Researcher: The target is a transcriptional regulator from Accumulibacter sp., or possibly one domain of it: MNWPSLIQDLIGSGLTQAQIAARVDTGQSHISELYRGGRKQPGWSLGERLISLHRERCGKTEQAAA

The starting antibody Fv, with heavy (H:) and light (L:) chains each numbered sequentially, is: VH: QVQLQESGPGLVKPSETLSLTCTVSGGSVSTRGVRWGWIRQPPGKGLEWIGSISYSGKTNYNPSLKSRVTISVDTSKNQFSLKMNSMTAADTAVYYCARTPLPDPGDDDNEGPNAFAYWGQGTLVTVSS VL: QSALTQPPSVSGAPGQRVAISCTGSSAYIGGGNGVHWYQQLPRTAPKLLIYGNSKRPSGVPDRFSGSQSGTSASLVITGLQPEDEADYFCQSYGASGDIFVFGTGTKVTVL

The two are predicted to dock like this:
């Protein structure tokens, strides 16, 4: 998983880093660290919550199978 | 530098559908993390946000216009478009396309992505019989 | 019945200070969401002037400043110049960034 890109997508959807952190129940500094692109990985539970939030905010609408 | 240019008819008859296109140059409609918007301004009046579409295709619309508005992207032409049904004289306005800024990892609060940093020149659409 | 209300006009002489208010509900101002400001010169597209209440994009002079307190935001122009004669709009967004709202607009006249 490319966590910087996932965080960038969420910010581009209209969420601030603080709002992302609140929605996935973590500290804003943790979101900032993932976004700046260190080799850090979120824990399993946090990773799942981030992926779920990304799907909710940025998940494909009706992308043509074409 | 990213540039935006609106195109479409300047005159629309009442009850017909407006179709406008925004051509993007110096960048891609698929740029990750940005949203593309349509904003209008009746002559001598204020700005009204119509709606937006994200790079991933997710749309959001002004609740007061939502029943009549469709925004879409054509990646092969590097364009995004507005369709607005059932036009009336009250819809006469300058129509702008715009883009949000690219998020910056160095900006911890990232308040900028909820603003429009790049604007087209605008195109006047008159609704008249 | 705009969600964000501005005075219709303000005026000042060259060199003076003018302030433009933007008032709304806590859904749009004071609930954690930033207020943005645009300058629209005559017959031109709007230009982002201030974002996140008080931040200036590159190229915007420091005589433009913004602030927020309670359910009100303010744009201040010091050292008013003839080229500042324009319409100014505030803008905010819903709590999840899904919708955008513009203020009613303020015409600044330089006397």
């Amino acid at each position: 998983m490319n966590w910087p890109s996932l965080i960038q997508d969420l910010i581009g959807s209209g969420l601030t880093q603080a709002q992302i952190a609140a929605r996935v129940d973590t500290g804003q500094s943790h979101i900032s660290e993932l976004y700046r692109g260190g080799r850090k990985q979120p824990g399993w539970s946090l990773g799942e919550r981030l992926i779920s939030l990304h799907r909710e905010r940025c998940g494909k609408t009706e992308q043509a199978a074409a | 530098q990213v540039q935006l240019q609106e195109s479409g008819p300047g005159l629309v008859k009442p009850s017909e559908t407006l179709s406008l296109t925004c051509t993007v140059s110096g960048g891609s409609v698929s740029t990750r993390g940005v949203r593309w918007g349509w904003i209008r301004q009746p002559p001598g009046k204020g700005l009204e946000w119509i709606g937006s579409i994200s790079y991933s295709g997710k749309t959001n619309y002004n609740p007061s216009l939502k029943s009549r508005v469709t925004i879409s992207v054509d990646t092969s032409k590097n364009q995004f478009s507005l369709k607005m049904n059932s036009m009336t004289a009250a819809d006469t306005a300058v129509y702008y396309c715009a883009r949000t800024p690219l998020p910056d990892p160095g900006d911890d609060d990232n308040e900028g992505p909820n603003a429009f940093a790049y604007w087209g020149q605008g195109t006047l659409v008159t609704v008249s019989s | 019945q705009s969600a964000l209300t501005q005075p219709p006009s303000v005026s000042g002489a060259p060199g003076q200070r003018v302030a433009i208010s933007c008032t709304g509900s806590s859904a749009y101002i004071g609930g954690g969401n930033g207020v943005h400001w645009y300058q629209q010169l005559p017959r031109t597209a709007p230009k982002l002037l201030i974002y996140g209440n008080s931040k200036r994009p590159s190229g915007v002079p420091d005589r433009f400043s913004g602030s927020q307190s309670g359910t009100s935001a303010s744009l201040v122009i010091t050292g008013l110049q003839p080229e500042d004669e324009a319409d100014y709009f505030c803008q905010s967004y819903g709590a999840s960034g899904d919708i955008f709202v513009f203020g009613t607009g303020t015409k600044v006249t330089v006397l």

Modeller: All structures and outcomes here are computed, not measured, with binding effects judged by a model's interface score.

Researcher: What does H:serine 56 to glycine do?

Modeller: It is level with the starting design, our reference, and is not kept. The serine's hydrogen bond to the target's Cys58 backbone goes, as do H:Tyr55's bond to target Asp9 and H:Pro103's packing on target Gln8. H:Pro105 gains contact with target Arg36. The serine hydroxyl seems dispensable.

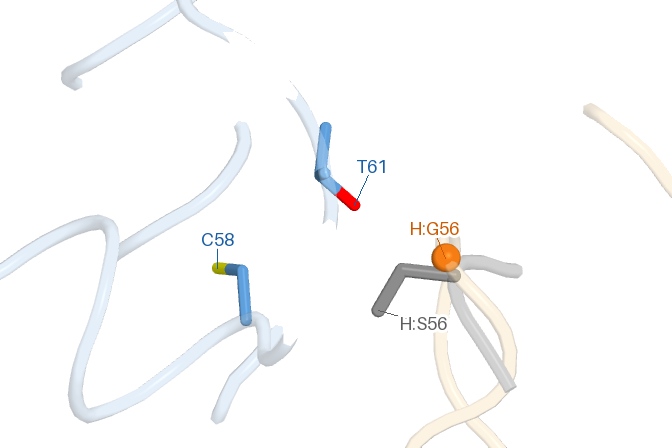
H:serine 56 to glycine near target Cys58 and Thr61, with old side chains gray, new ones orange and target residues blue. Each close-up shows one of several predicted models, with close polar atoms joined by dashes; the text follows the consensus of the predictions, so the two can differ.

Researcher: And H:arginine 32 to tyrosine, H:glycine 57 to isoleucine and H:asparagine 110 to isoleucine together?

Modeller: That variant is far inferior by the score, with no reliable placement on the target. Tyrosine cannot reproduce H:Arg32's salt bridge to target Asp9. Isoleucine may also crowd the spot where H:Gly57's backbone bonds to target Thr61, while H:Asn110 only grazes the target. No single cause is isolated.

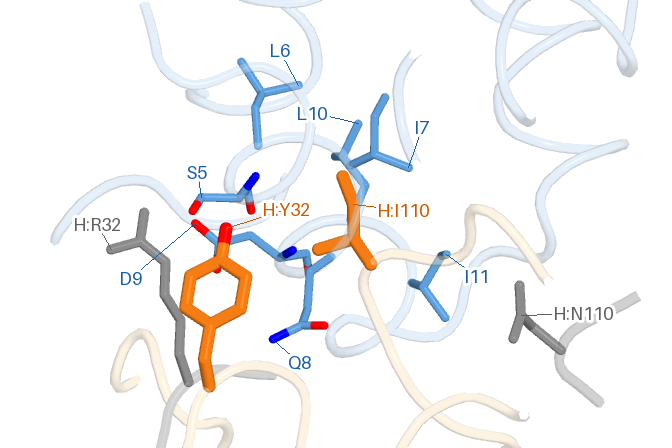
H:arginine 32 to tyrosine and H:asparagine 110 to isoleucine, overlaid on the reference pose, with target Ser5 through Ile11.

Researcher: How about H:tyrosine 55 to threonine?

Modeller: By the score it is greatly inferior, and its pose is uncertain. The tyrosine both packs against target Asp9 and hydrogen-bonds to it. Threonine keeps a hydroxyl but probably lacks the reach and broad surface for either role.

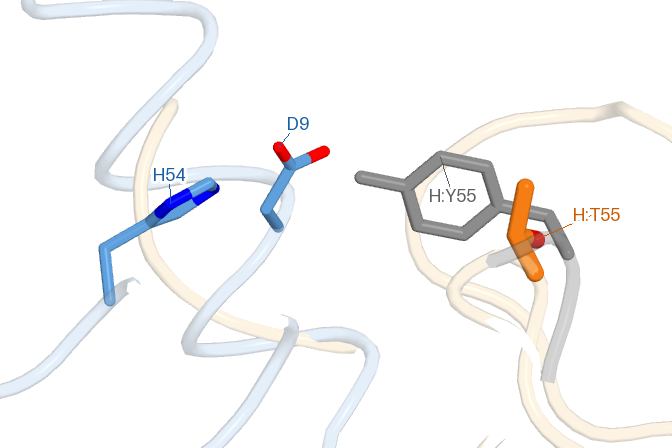
H:tyrosine 55 to threonine, overlaid on the reference pose, near target Asp9 and His54.

Researcher: What about H:arginine 32 to lysine, H:glycine 57 to asparagine and H:aspartate 109 to valine?

Modeller: Far inferior, without a dependable pose. Lysine retains the charge that pairs with target Asp9, though not arginine's forked tip. H:Gly57 again acquires a side chain, and H:Asp109, which brushes target Thr16 and Gln17, turns nonpolar. Any of these could be responsible.

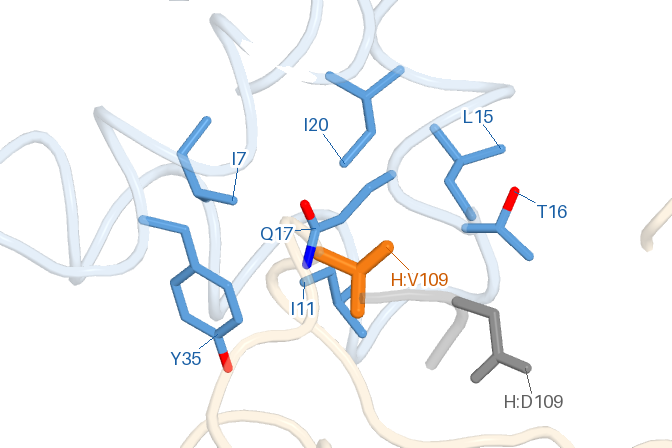
H:aspartate 109 to valine, overlaid on the reference pose, near target Thr16, Gln17 and Tyr35.

Researcher: And H:aspartate 107 to asparagine?

Modeller: The score is essentially unchanged, so the reference stays. Either residue merely grazes target Gln17, suggesting this charge matters little. A new backbone hydrogen bond between H:Arg32 and target Gln8 brings no evident benefit.

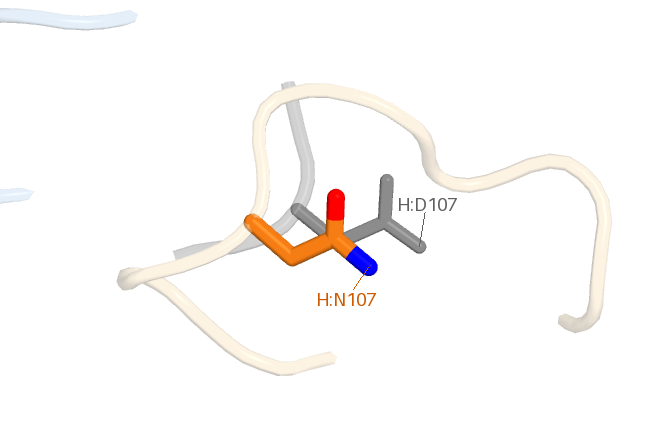
H:aspartate 107 to asparagine, with no target residue close enough to be drawn.

Researcher: What happens with H:proline 105 to isoleucine, H:asparagine 114 to leucine and L:serine 96 to lysine?

Modeller: The combination is much inferior, and the model cannot settle its position. In the reference, H:Pro105 rests on target Tyr35, H:Asn114 bonds to the target's Gly14 backbone, and L:Ser96's backbone bonds to target Arg57. Leucine lacks asparagine's polar amide, but this variant cannot apportion the loss.

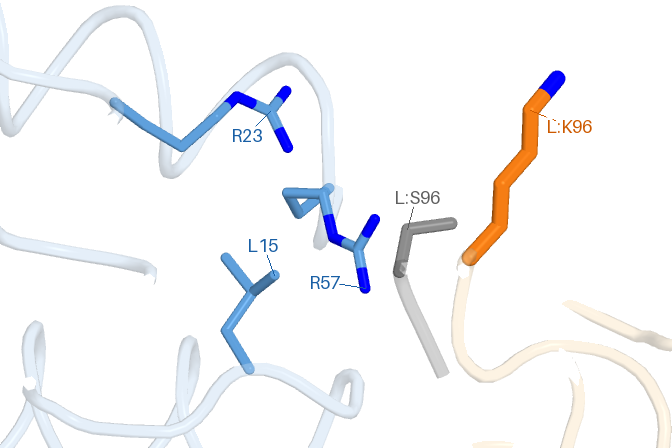
L:serine 96 to lysine near target Leu15, Arg23 and Arg57.

Researcher: How does L:alanine 95 to arginine fare?

Modeller: It is inferior by a wide margin, with no trustworthy pose. The alanine, in the third light-chain loop, bonds through its backbone to target Gln19. A long, charged side chain may be hard to accommodate there.

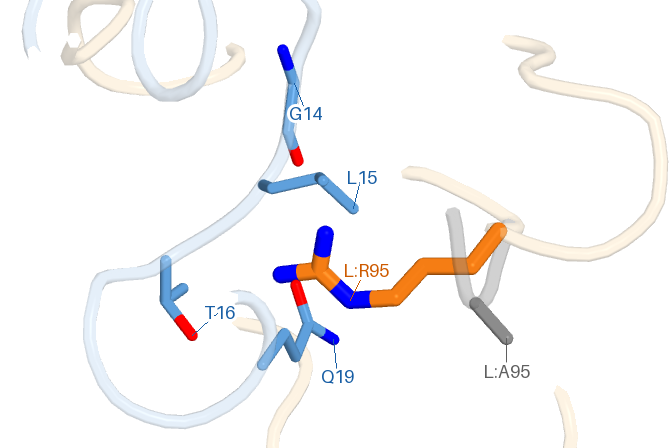
L:alanine 95 to arginine, overlaid on the reference pose, near target Gly14 and Gln19.

Researcher: And H:arginine 35 to glutamine, H:lysine 58 to serine and H:proline 101 to methionine?

Modeller: These are far inferior by the score, leaving the placement unresolved. H:Arg35 bonds to the target's Gly12 backbone, which the shorter glutamine might not reach. H:Lys58 touches only lightly, and H:Pro101 has no steady contact, though it may shape its loop. Their effects cannot be separated.

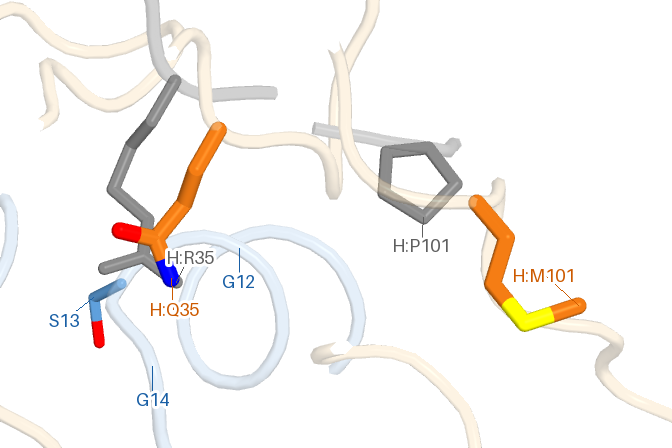
H:arginine 35 to glutamine and H:proline 101 to methionine near target Gly12, Ser13 and Gly14.

Researcher: What of H:proline 103 to methionine?

Modeller: It is inferior, and no convincing pose emerges. The proline packs against target Gln8 and Ile11 on a helix. Methionine is also nonpolar, so the ring's compact shape, or its stiffening of the third heavy-chain loop, probably matters.

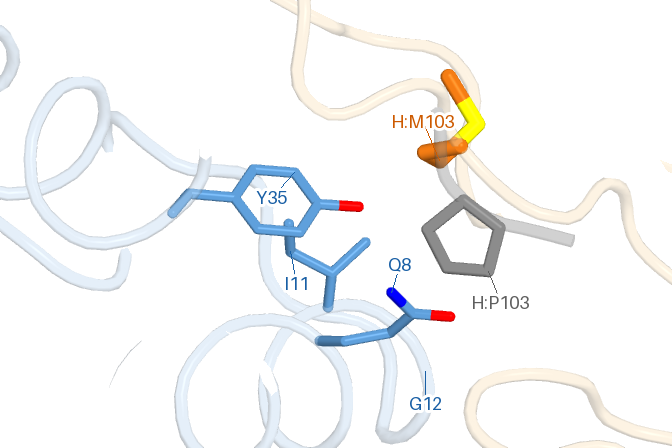
H:proline 103 to methionine near target Gln8, Ile11 and Tyr35.

Researcher: Take H:serine 56 to leucine, H:lysine 58 to tyrosine and H:aspartate 108 to tyrosine.

Modeller: The score roughly ties, and none is kept. H:Leu56 trades a hydrogen bond for packing on target Cys58, while H:Tyr58 skims target Thr61. H:Tyr108, replacing a peripheral aspartate, packs on target Gln28 and Ser32 and makes backbone bonds to Gln17 and Gln28. The pose shifts, adding L:Tyr93 packing on target Gly14 but losing H:Arg32's packing and the backbone bonds of L:Ala95 and L:Ser96. Gains and losses apparently cancel.

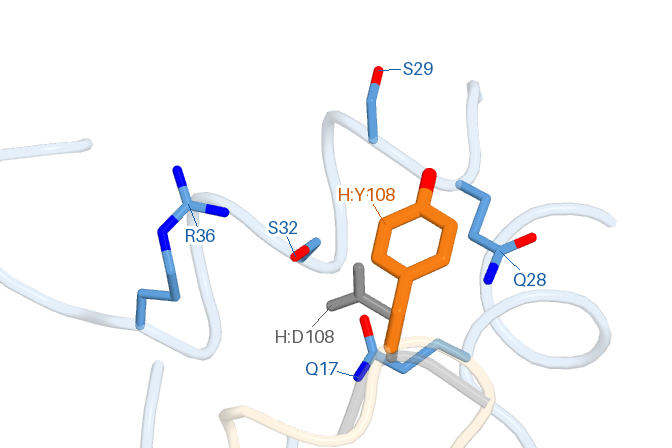
H:aspartate 108 to tyrosine near target Gln17, Gln28 and Ser32.

Researcher: What does L:serine 96 to lysine do alone?

Modeller: It is far inferior by itself, with an uncertain pose. Where the serine's backbone bonds to target Arg57, lysine brings positive charge near that arginine and Arg23, so repulsion or crowding is plausible. This substitution could suffice to explain the earlier triple's result.

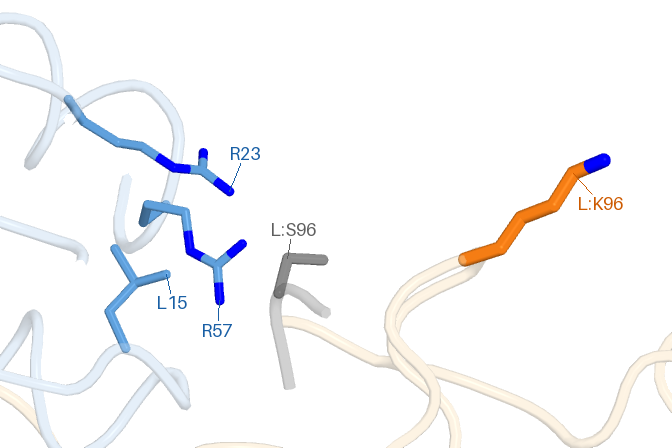
L:serine 96 to lysine, overlaid on the reference pose, near target Arg23 and Arg57.

Researcher: And L:alanine 95 to valine?

Modeller: This is superior by the score and becomes the reference. Valine packs against target Gln19 in place of the backbone bond. L:Tyr93 gains a bond to the target's Ser13 backbone and packing on Gly14, while L:Ser96 loses its bond to target Arg57. Given arginine's result, modest nonpolar bulk seems to suit this site.

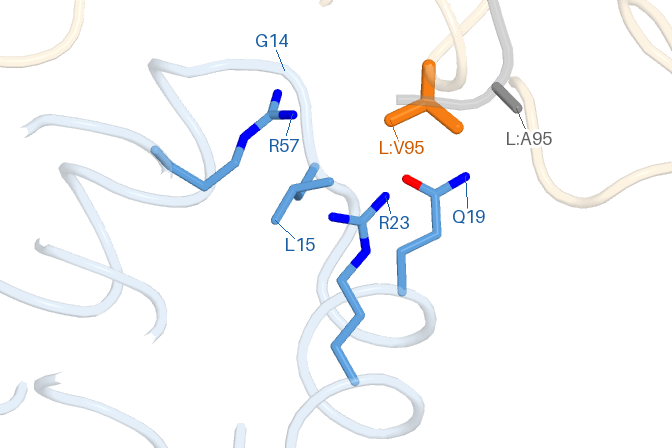
L:alanine 95 to valine near target Leu15, Gln19 and Arg23.

Researcher: How about H:proline 103 to leucine, H:asparagine 114 to lysine and L:aspartate 98 to glutamate?

Modeller: Against the new reference, that is greatly inferior and cannot be placed reliably. It disturbs H:Pro103's helix packing, H:Asn114's bond to target Gly14 and L:Asp98's salt bridge to target Arg57, although glutamate preserves the charge. Losing the proline has already proved unfavorable, but its share here is unknown.

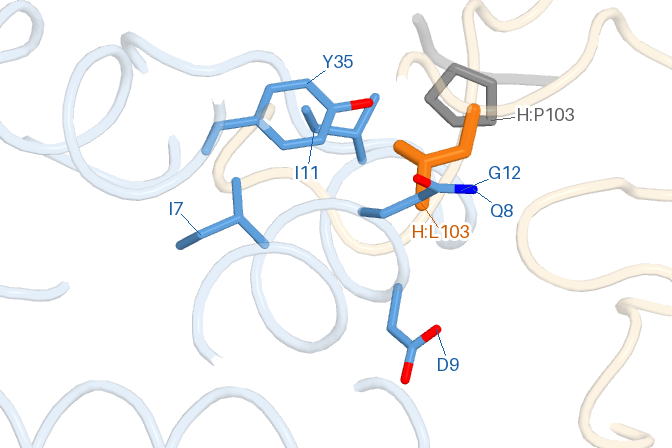
H:proline 103 to leucine, overlaid on the reference pose, near target Gln8, Ile11 and Tyr35.

Researcher: And H:lysine 58 to arginine?

Modeller: It is comparable by the score, so the reference stands. In that reference, lysine bonds to the target's Arg57 backbone. Arginine keeps this bond, adds one to the neighboring Glu56 backbone and packs on Arg57, yet the extra contacts yield no clear gain.

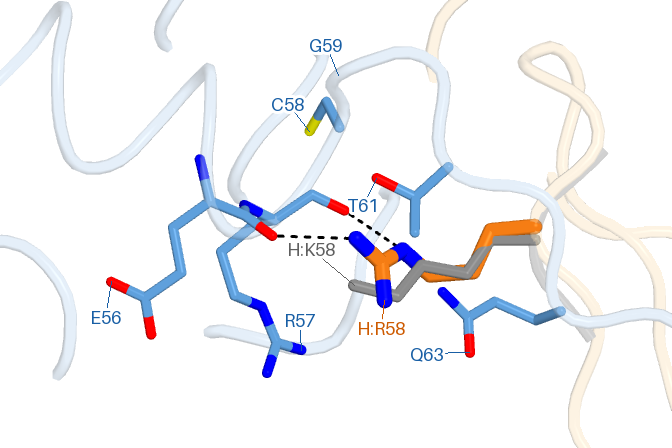
H:lysine 58 to arginine near target Glu56, Arg57 and Cys58.

Researcher: What about H:lysine 58 to arginine with H:glutamate 111 to methionine and H:proline 113 to alanine?

Modeller: The trio is superior, and all three enter the reference. H:Arg58 packs on target Arg57 and bonds to the backbones of Arg57 and Gly59. H:Met111, like the glutamate, only brushes target Thr16. H:Ala113 gives up most of the proline's contact with target Ile11, while H:Pro105 gains packing on target Arg36. Since arginine alone makes little difference, the other substitutions probably contribute, perhaps by letting their loop resettle.

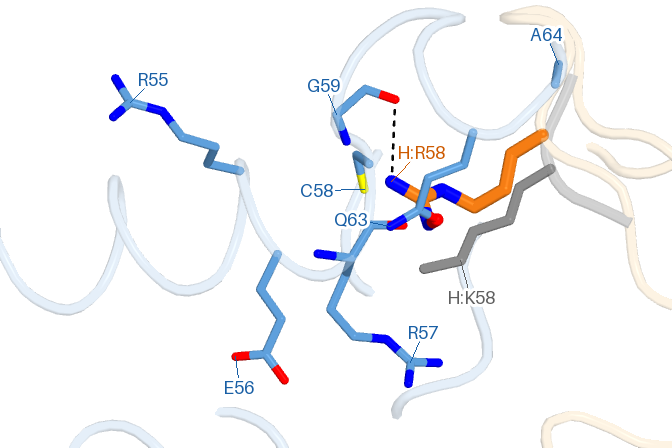
H:lysine 58 to arginine near target Arg57, Cys58 and Gly59.

Researcher: And L:asparagine 33 to glutamine?

Modeller: By the score it is superior, and it is kept. Both amides, in the first light-chain loop, hydrogen-bond to target Gln19 and the target's Gly14 backbone. The contacts therefore do not explain the gain.

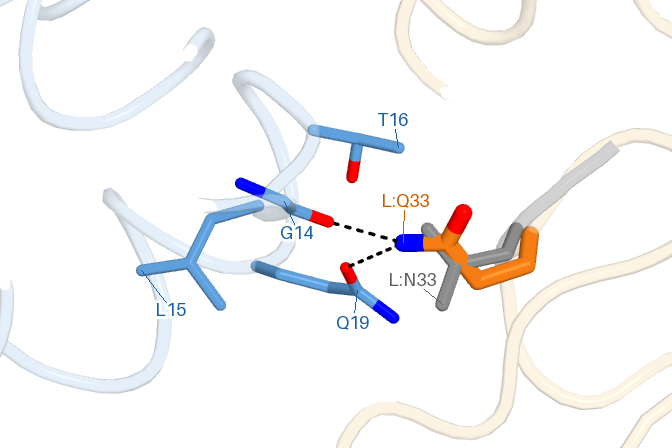
L:asparagine 33 to glutamine near target Gly14 and Gln19.

Researcher: Which design is best overall?

Modeller: The one carrying H:Arg58, H:Met111, H:Ala113, L:Gln33 and L:Val95, far superior to the start by the score and with a confidently predicted interface: VH: QVQLQESGPGLVKPSETLSLTCTVSGGSVSTRGVRWGWIRQPPGKGLEWIGSISYSGRTNYNPSLKSRVTISVDTSKNQFSLKMNSMTAADTAVYYCARTPLPDPGDDDNMGANAFAYWGQGTLVTVSS VL: QSALTQPPSVSGAPGQRVAISCTGSSAYIGGGQGVHWYQQLPRTAPKLLIYGNSKRPSGVPDRFSGSQSGTSASLVITGLQPEDEADYFCQSYGVSGDIFVFGTGTKVTVL

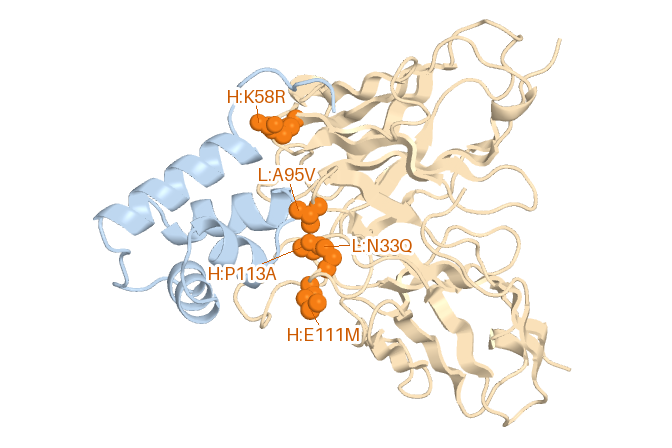
The whole final complex, with the target pale blue, the binder pale orange and side chains differing from the start as orange spheres.

Researcher: What does this target want from a binder?

Modeller: The predictions favor meeting target Asp9 with H:Arg32's positive charge and H:Tyr55's ring and hydroxyl. Compact H:Pro103 covers target Gln8 and Ile11, and H:Pro105 covers Tyr35 and Arg36. The target backbone from Gly12 to Gly14 takes hydrogen bonds from polar side chains: H:Arg35, H:Asn114, L:Tyr93 and L:Gln33. H:Asp109 and H:Asn110 add bonds around target Gln17. Target Arg57 pairs with acidic L:Asp98 and offers its backbone to H:Arg58. A small nonpolar residue is favored at L:95.

The predictions disfavor long, positive side chains at L:95 and L:96, threonine at H:55, and a larger, flexible replacement for H:Pro103. Support is firmest at these positions, where single substitutions isolate the effect. Extra contacts alone do not guarantee better predicted binding.